# Mutations in a nanobody designed against flagellar protein FliS

Target, FliS from Campylobacterota: MGIEEYNQQNAISDDPYVLVLKLYEGVIKFLSFAKSAIQEGDIEKKFIYINKAIAIFDELRSVLDFDGGDVAYYLDGLYLYQIETLFSAGIDDNINSINQVMKVTQGLIEAWKDETGL

Starting nanobody: ELQLVESGGGLVQAGGSLTVSCAASGFTDSIRSMGWSRQAPGKERELVAMILQSGVSFYADTVEGRFTISRDNAKNTLYLQMNSLKPEDTAMYYCVAGARRPGGGFLAPELYWGQGTQVTVSG

Predicted starting complex, target first:
């Protein structure tokens, strides 16, 4: 492999799975802010950050290709469940439900890193 | 084919401001997220900002509060407004788009990259 071919491969070879990891990390960050907002009684910030986390799960659903098989269906259902949980948590100020979504998301980060070698 | 062309890079003094832009062409209807990645000499590539179709944006800690990402979906153009620039912001800035194309990846978007635009911050 020549230097020129190596440079072409590296310039094109950024892993699409890095973006998915950044989305998962965004969920963790926004939900951390949502929990802080609940603790401070800041209703506006609570919904801003919960809605940002929901938007991430919607984006993750939008890139799934169900011709790819059962994993895509599983992830779609899992992401939808997180959205529903967050919607309810925003209404009830349920920090435990937010923690559950964060725990699922952290599990996805770990599984994703294992599958992609990131 | 989806193509991304960056522009607006240049030399700027520390503390100054600069806007870089990225024009997308081709099958742009499949674009989902877009972002800016940068690479300084001797460093790993860093995703500094990303924006979803919804308008939700993300920033690296190193640029949060100073950089603003935006997109004009009608023009298929991505912007990065960089304020309070520091010499550490000197890098090649690459536009990146995540798109879903028929027959492509099924759990993640396909990534498309521009050629980059150089930003150099002196002082």
């Amino acid at each position: 492999m020549g230097i020129e071919e190596y440079n072409q491969q590296n310039a094109i070879s950024d892993d699409p799975y890095v973006l998915v990891l950044k989305l998962y990390e965004g969920v963790i960050k926004f939900l951390s802010f949502a929990k802080s907002a609940i603790q401070e009684g800041d209703i506006e910030k609570k919904f801003i950050y919960i809605n940002k986390a929901i938007a991430i799960f919607d984006e993750l659903r939008s890139v799934l290709d169900f011709d790819g098989g059962d994993v895509a269906y599983y992830l779609d259902g899992l992401y939808l469940y997180q959205i529903e949980t967050l919607f309810s948590a925003g209404i009830d100020d349920n920090i435990n439900s937010i923690n559950q979504v964060m725990k699922v998301t952290q599990g996805l980060i770990e599984a994703w890193k294992d599958e992609t070698g990131l | 084919e989806l193509q991304l062309v960056e522009s607006g890079g240049g030399l700027v003094q520390a503390g100054g401001s600069l806007t870089v832009s990225c024009a997308a062409s081709g099958f742009t209807d499949s674009i989902r997220s877009m972002g800016w990645s940068r690479q300084a000499p001797g460093k790993e590539r860093e995703l500094v900002a990303m924006i979803l179709q919804s308008g939700v944006s993300f920033y690296a800690d190193t640029v949060e509060g100073r950089f603003t990402i935006s997109r004009d979906n009608a023009k298929n153009t991505l912007y990065l407004q960089m304020n309070s620039l520091k010499p550490e912001d000197t890098a090649m800035y690459y536009c990146v788009a995540g798109a879903r194309r028929p027959g492509g990846g099924f759990l993640a978007p396909e990534l498309y990259w521009g050629q980059g635009t150089q930003v150099t911050v002196s002082g």

The site is largely helical. Nanobody CDR2 lies against target L23, G26, F30 and I56, while CDR1 meets target E59 and V63. CDR3 spans the target loop around D65 and a hydrophobic surface that includes target V71, L75 and W112. Numbering is sequential along each chain and follows no antibody scheme.

All structures and binding changes are computed rather than measured. Mutations are in the binder, and each variant is compared with its template, the best design up to that point.

## 1. F106L and L111M

Binder F106 rests on target D65 and G68 and pairs with the D65 backbone, while binder L111 contacts target P16 and L19. With both mutations, predicted binding appears diminished. The variant cannot be placed reliably, so the cause is unresolved.

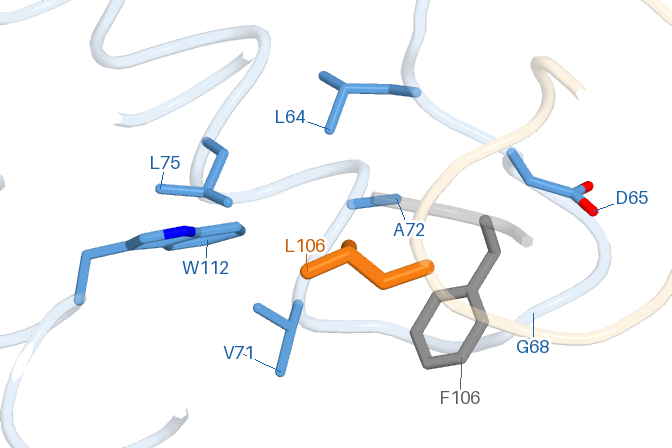
F106L near target D65 and G68, with the old side chain gray, the new one orange and target residues blue. The close-ups each come from a single predicted structure, whose polar contacts are dashed; the text counts only contacts that most of the models share.

## 2. L52R

Binder L52 lies against target I56 and E59. The computed outcome of L52R is a large loss of engagement. No dependable structure emerges, but a long, charged side chain probably suits this partly hydrophobic spot poorly, despite the nearby glutamate.

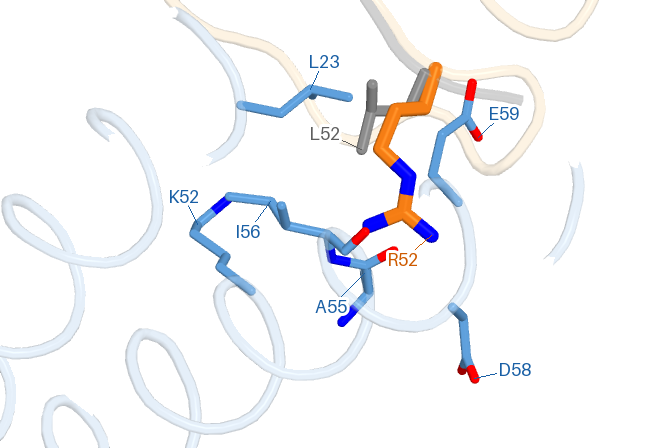
L52R overlaid on the template's pose, near target L23, I56 and E59.

## 3. E110K

Binder E110, in CDR3, has no persistent target contact. Carrying E110K, the binder is predicted to bind better and becomes the template. The lysine also lacks a steady partner, so contacts do not explain the gain. Reversing the charge may ease repulsion from acidic target residues such as D14.

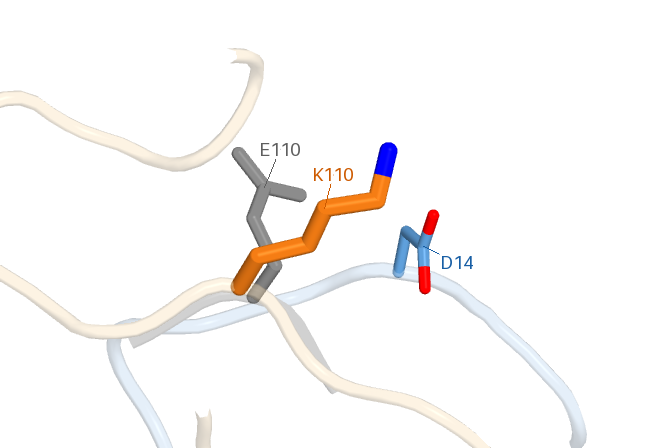
E110K near target D14.

## 4. S54M and R100L

Binder S54 grazes target A55, while binder R100 contacts target V63 and D65 and hydrogen-bonds to the target L64 backbone. For this variant, predicted affinity falls sharply. Its placement is uncertain. Leucine cannot supply arginine's side-chain hydrogen bond, although S54M may also contribute.

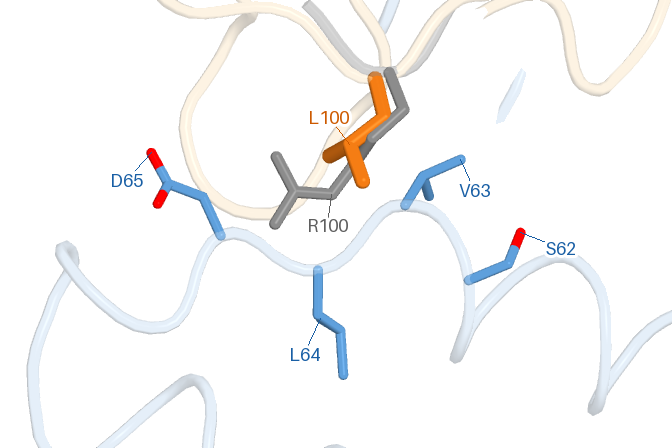
R100L near target V63, L64 and D65.

## 5. F58W and F106T

Binder F58 contacts target K22, L23 and F30. Binder F106 rests on target D65, D67 and G68, with a backbone bond to D65. Together the mutations leave modelled binding about unchanged, and neither is kept.

Tryptophan adds target G26 and I56, while threonine retains the backbone bond but loses the packing. Gains and losses may cancel, or both may be small.

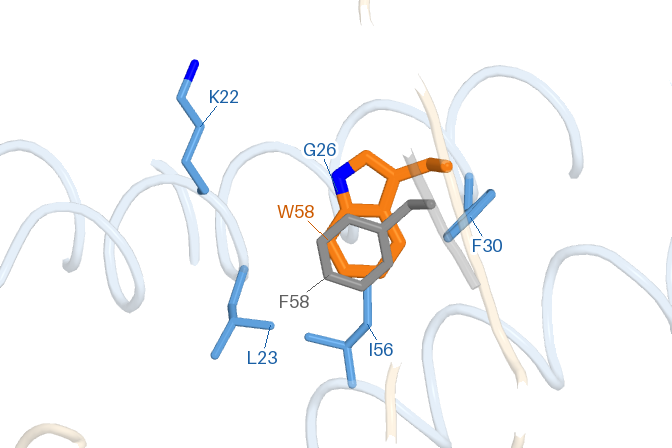
F58W among target K22, L23, G26, F30 and I56.

## 6. S57A and P102R

Binder S57 brushes target F30, and binder P102 has no stable contact. With both mutations, predicted binding appears enhanced, and both join E110K in the template.

Alanine remains peripheral, and arginine lightly touches target D65 and D67. Binder R32 gains hydrogen bonds to target S62, and the binder G103 backbone bonds to target D65, although binder F106 loses its packing. Positive charge near the acidic loop, or a freer CDR3 backbone, could help, but neither mutation is tested alone.

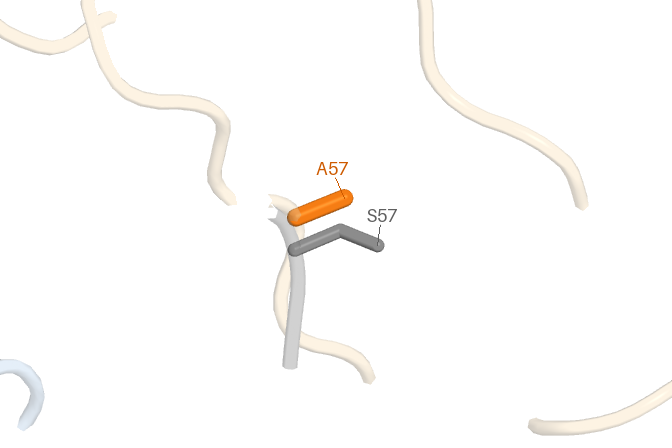
S57A, with no target residue close enough to draw.

## 7. R100S

Binder R100 lies on target V63 and hydrogen-bonds to the target L64 backbone. The predicted result of R100S is a loss of engagement. Serine only skims target S62 and V63, and binder R32 loses its bond to the target S62 backbone. Arginine's reach and hydrogen-bond donors probably both matter here.

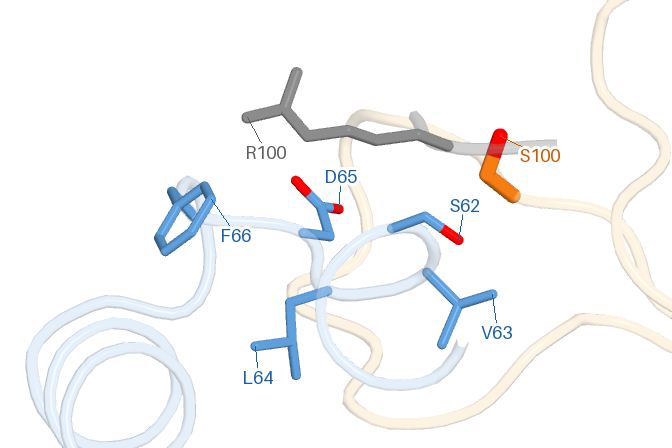
R100S near target S62, V63 and L64.

## 8. L52K and G104E

Binder L52 contacts target I56 and E59, and the binder G104 backbone bonds to target D65. Carrying both mutations, the binder is severely impaired in modelled binding. No reliable arrangement is found. The loss is consistent with position 52 disfavoring charge, as with L52R, but the new glutamate could also repel target D65.

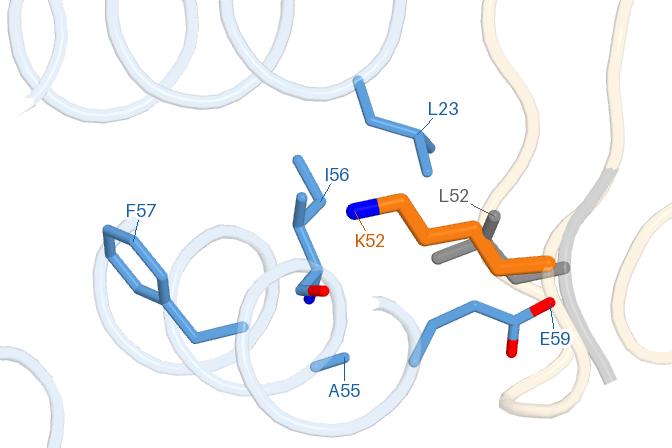
L52K overlaid on the template's pose, near target L23, I56 and E59.

## 9. Q53I

Binder Q53 hydrogen-bonds through its backbone to target E59. For Q53I, predicted affinity stays roughly level, and the template is retained. Isoleucine makes the same bond, which probably explains the tolerance, since a main-chain contact can survive a change of side chain.

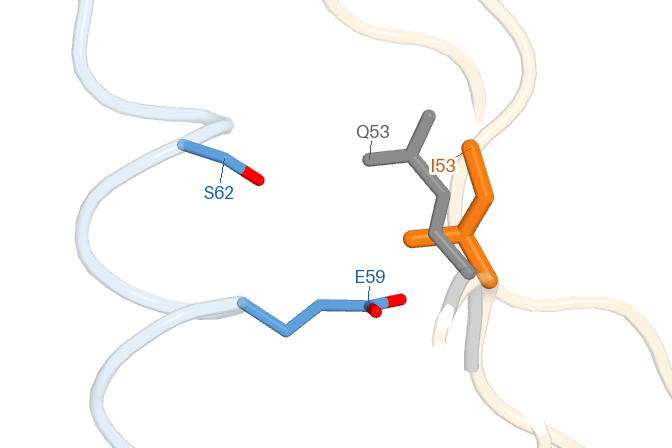
Q53I near target E59 and S62.

## 10. G105L and A108V

The binder G105 backbone bonds to target D65, and binder A108 touches target Y17. The pair weakens predicted binding.

Leucine trades that bond for contact with target Y17, and valine reaches target P16, Y17, V20 and W112. Binder G104 also loses its bond to target D65, and binder L107 leaves target L64. The added bulk may displace CDR3, costing more than the new packing returns.

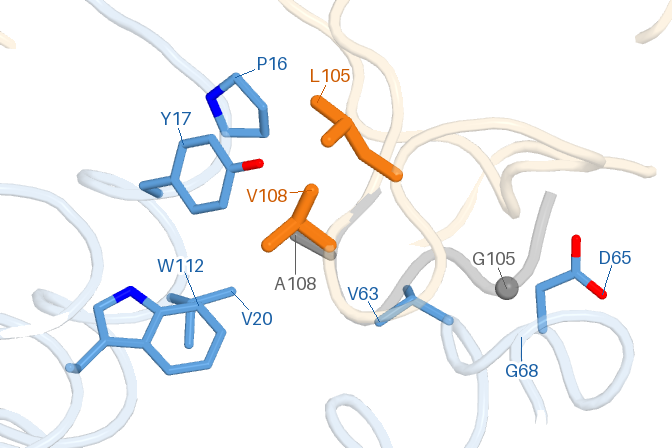
G105L and A108V near target Y17, V20, D65 and W112.

## 11. F58Y and A108T

Binder F58 covers target L23, G26, F30 and I56, while binder A108 meets target Y17. With these mutations, computed binding appears reduced.

Tyrosine contacts target G26 and K29, giving up L23, F30 and I56, and threonine shifts to target V20 and W112. Each brings a hydroxyl to a largely nonpolar surface, so either could be responsible.

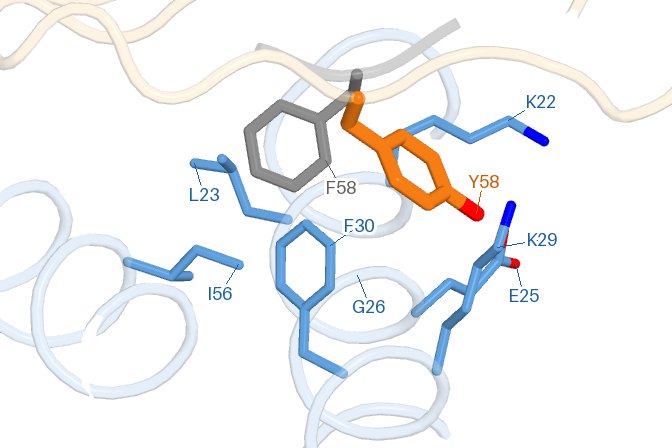
F58Y near target L23, G26, K29 and F30.

## 12. S33V

Binder S33, in CDR1, makes a backbone hydrogen bond to target E59. The modelled outcome of S33V is weaker engagement.

Valine rests against target E59 without that bond. Binder R32 gains a salt bridge to the same glutamate, but binder R32, Q53 and R100 lose hydrogen bonds to target S62, E59 and L64, respectively. The larger, branched side chain seems to unsettle this polar network.

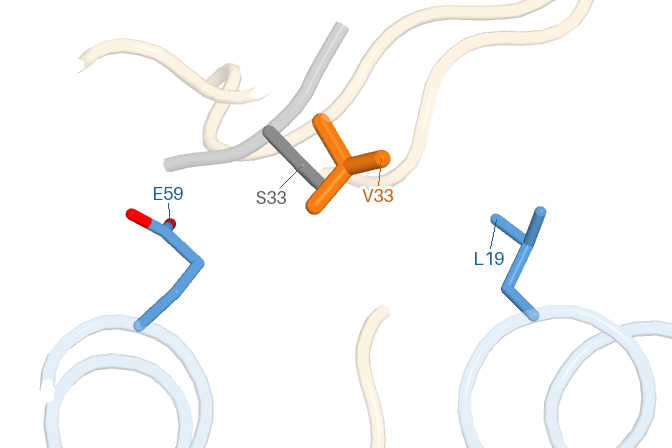
S33V near target L19 and E59.

## 13. F106I

Binder F106 pairs backbone to backbone with target D65. Carrying F106I, the binder is predicted to bind far more weakly.

Isoleucine loses the bond and only grazes target V63 and D65, while binder L107 and L47 lose contact with target L64 and K22, respectively. A change in loop shape is plausible. Branching alone is an insufficient explanation, because threonine keeps the bond in variant 5.

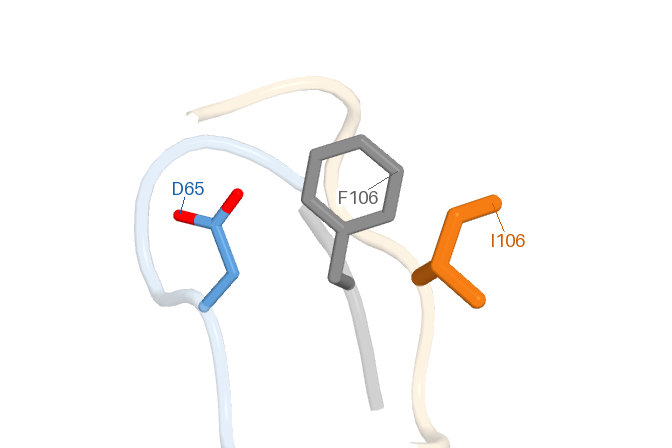
F106I near target D65.

## 14. F58L

Binder F58 sits against target L23, G26, F30 and I56. For F58L, predicted affinity rises markedly, and the mutation enters the template.

Leucine keeps target L23, G26 and F30 and exchanges I56 for K22. Binder L52 now reaches target L23, and the binder Y59 backbone bonds to target K22. A smaller hydrophobic side chain may let CDR2 settle closer to the helix.

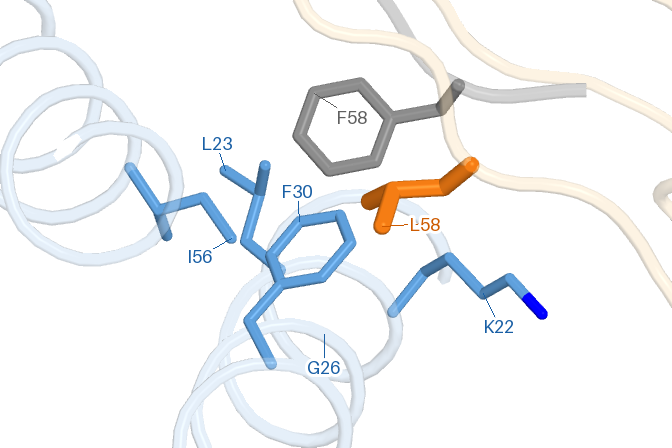
F58L among target K22, L23, G26, F30 and I56.

## 15. L111Q

Binder L111 contacts target P16 and L19. L111Q leaves predicted binding essentially unchanged and is not carried forward. Glutamine keeps both contacts, adds target Y17 and bonds to the backbone of target D15, V18 and L19. The cost of stripping water from its amide may offset these bonds.

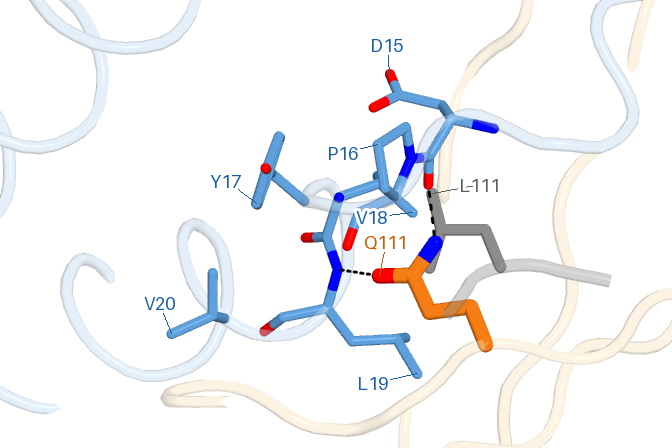
L111Q beside target residues D15 to V20.

## 16. R101P and F106L

Binder R101 brushes target D65, whose backbone pairs with that of binder F106. In the presence of both mutations, modelled binding appears diminished.

Proline lies on target V63 and D65, and leucine preserves the backbone pairing. However, binder R100 leaves target V63, and binder R32 and Q53 lose bonds to target S62 and E59, respectively. Proline may constrain the loop, although F106L, also present in variant 1, could contribute.

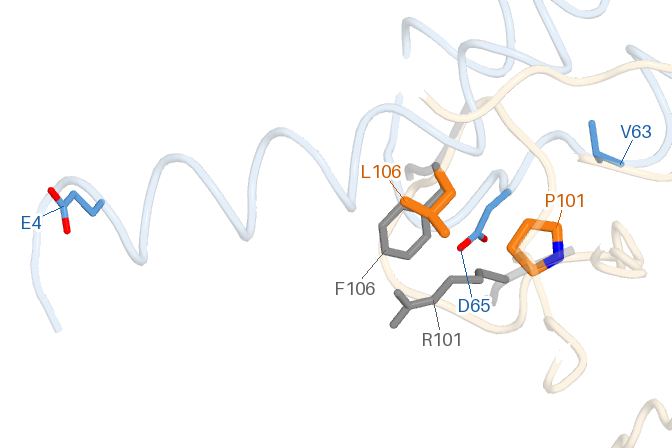
R101P and F106L near target E4, V63 and D65.

## 17. S54F and K110R

Binder S54 lightly touches target A55, and binder K110 has no lasting contact. The predicted outcome of the pair is a large loss of engagement.

Phenylalanine finds no steady partner, and arginine only skims target D14. Binder R32 loses its bonds to target S62, and binder M50 leaves target K22. Contacts at the mutated positions do not explain so large a loss.

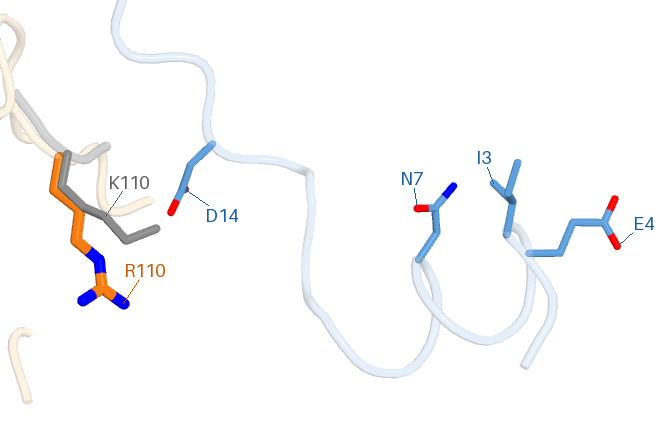
K110R near target I3, E4, N7 and D14.

## The final design and what the target favors

The best design carries S57A, F58L, P102R and E110K. Its interface is modelled with confidence, and its predicted binding is far better than that of the start.

Final nanobody: ELQLVESGGGLVQAGGSLTVSCAASGFTDSIRSMGWSRQAPGKERELVAMILQSGVALYADTVEGRFTISRDNAKNTLYLQMNSLKPEDTAMYYCVAGARRRGGGFLAPKLYWGQGTQVTVSG

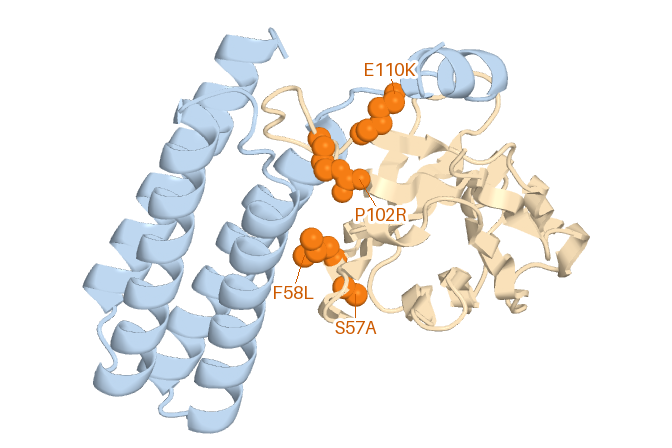
The final complex, with the target pale blue, the binder pale orange and side chains that differ from the start as orange spheres.

Against target L23, F30 and I56, the predictions favor medium-sized hydrophobic side chains, specifically leucine at binder positions 52 and 58. Positive charge at 52 is disfavored, and a larger ring at 58 shows no evident benefit. Binder L107, never mutated here, supplies further hydrophobic contact with target V71, L75 and W112.

Along target E59 to D65, the predictions favor an intact hydrogen-bond network. In the binder, this means arginine at 32 and 100, a small serine at 33, glycines at 103 to 105 and phenylalanine at 106, where isoleucine is best avoided. Alanine is the safer choice at 108, although its replacements are tested only alongside other mutations.

At the margins, binder position 110 favors lysine over glutamate, while 53 tolerates isoleucine and 111 tolerates glutamine. Added packing is generally disfavored when it comes at the expense of hydrogen bonds to target E59, L64 or D65.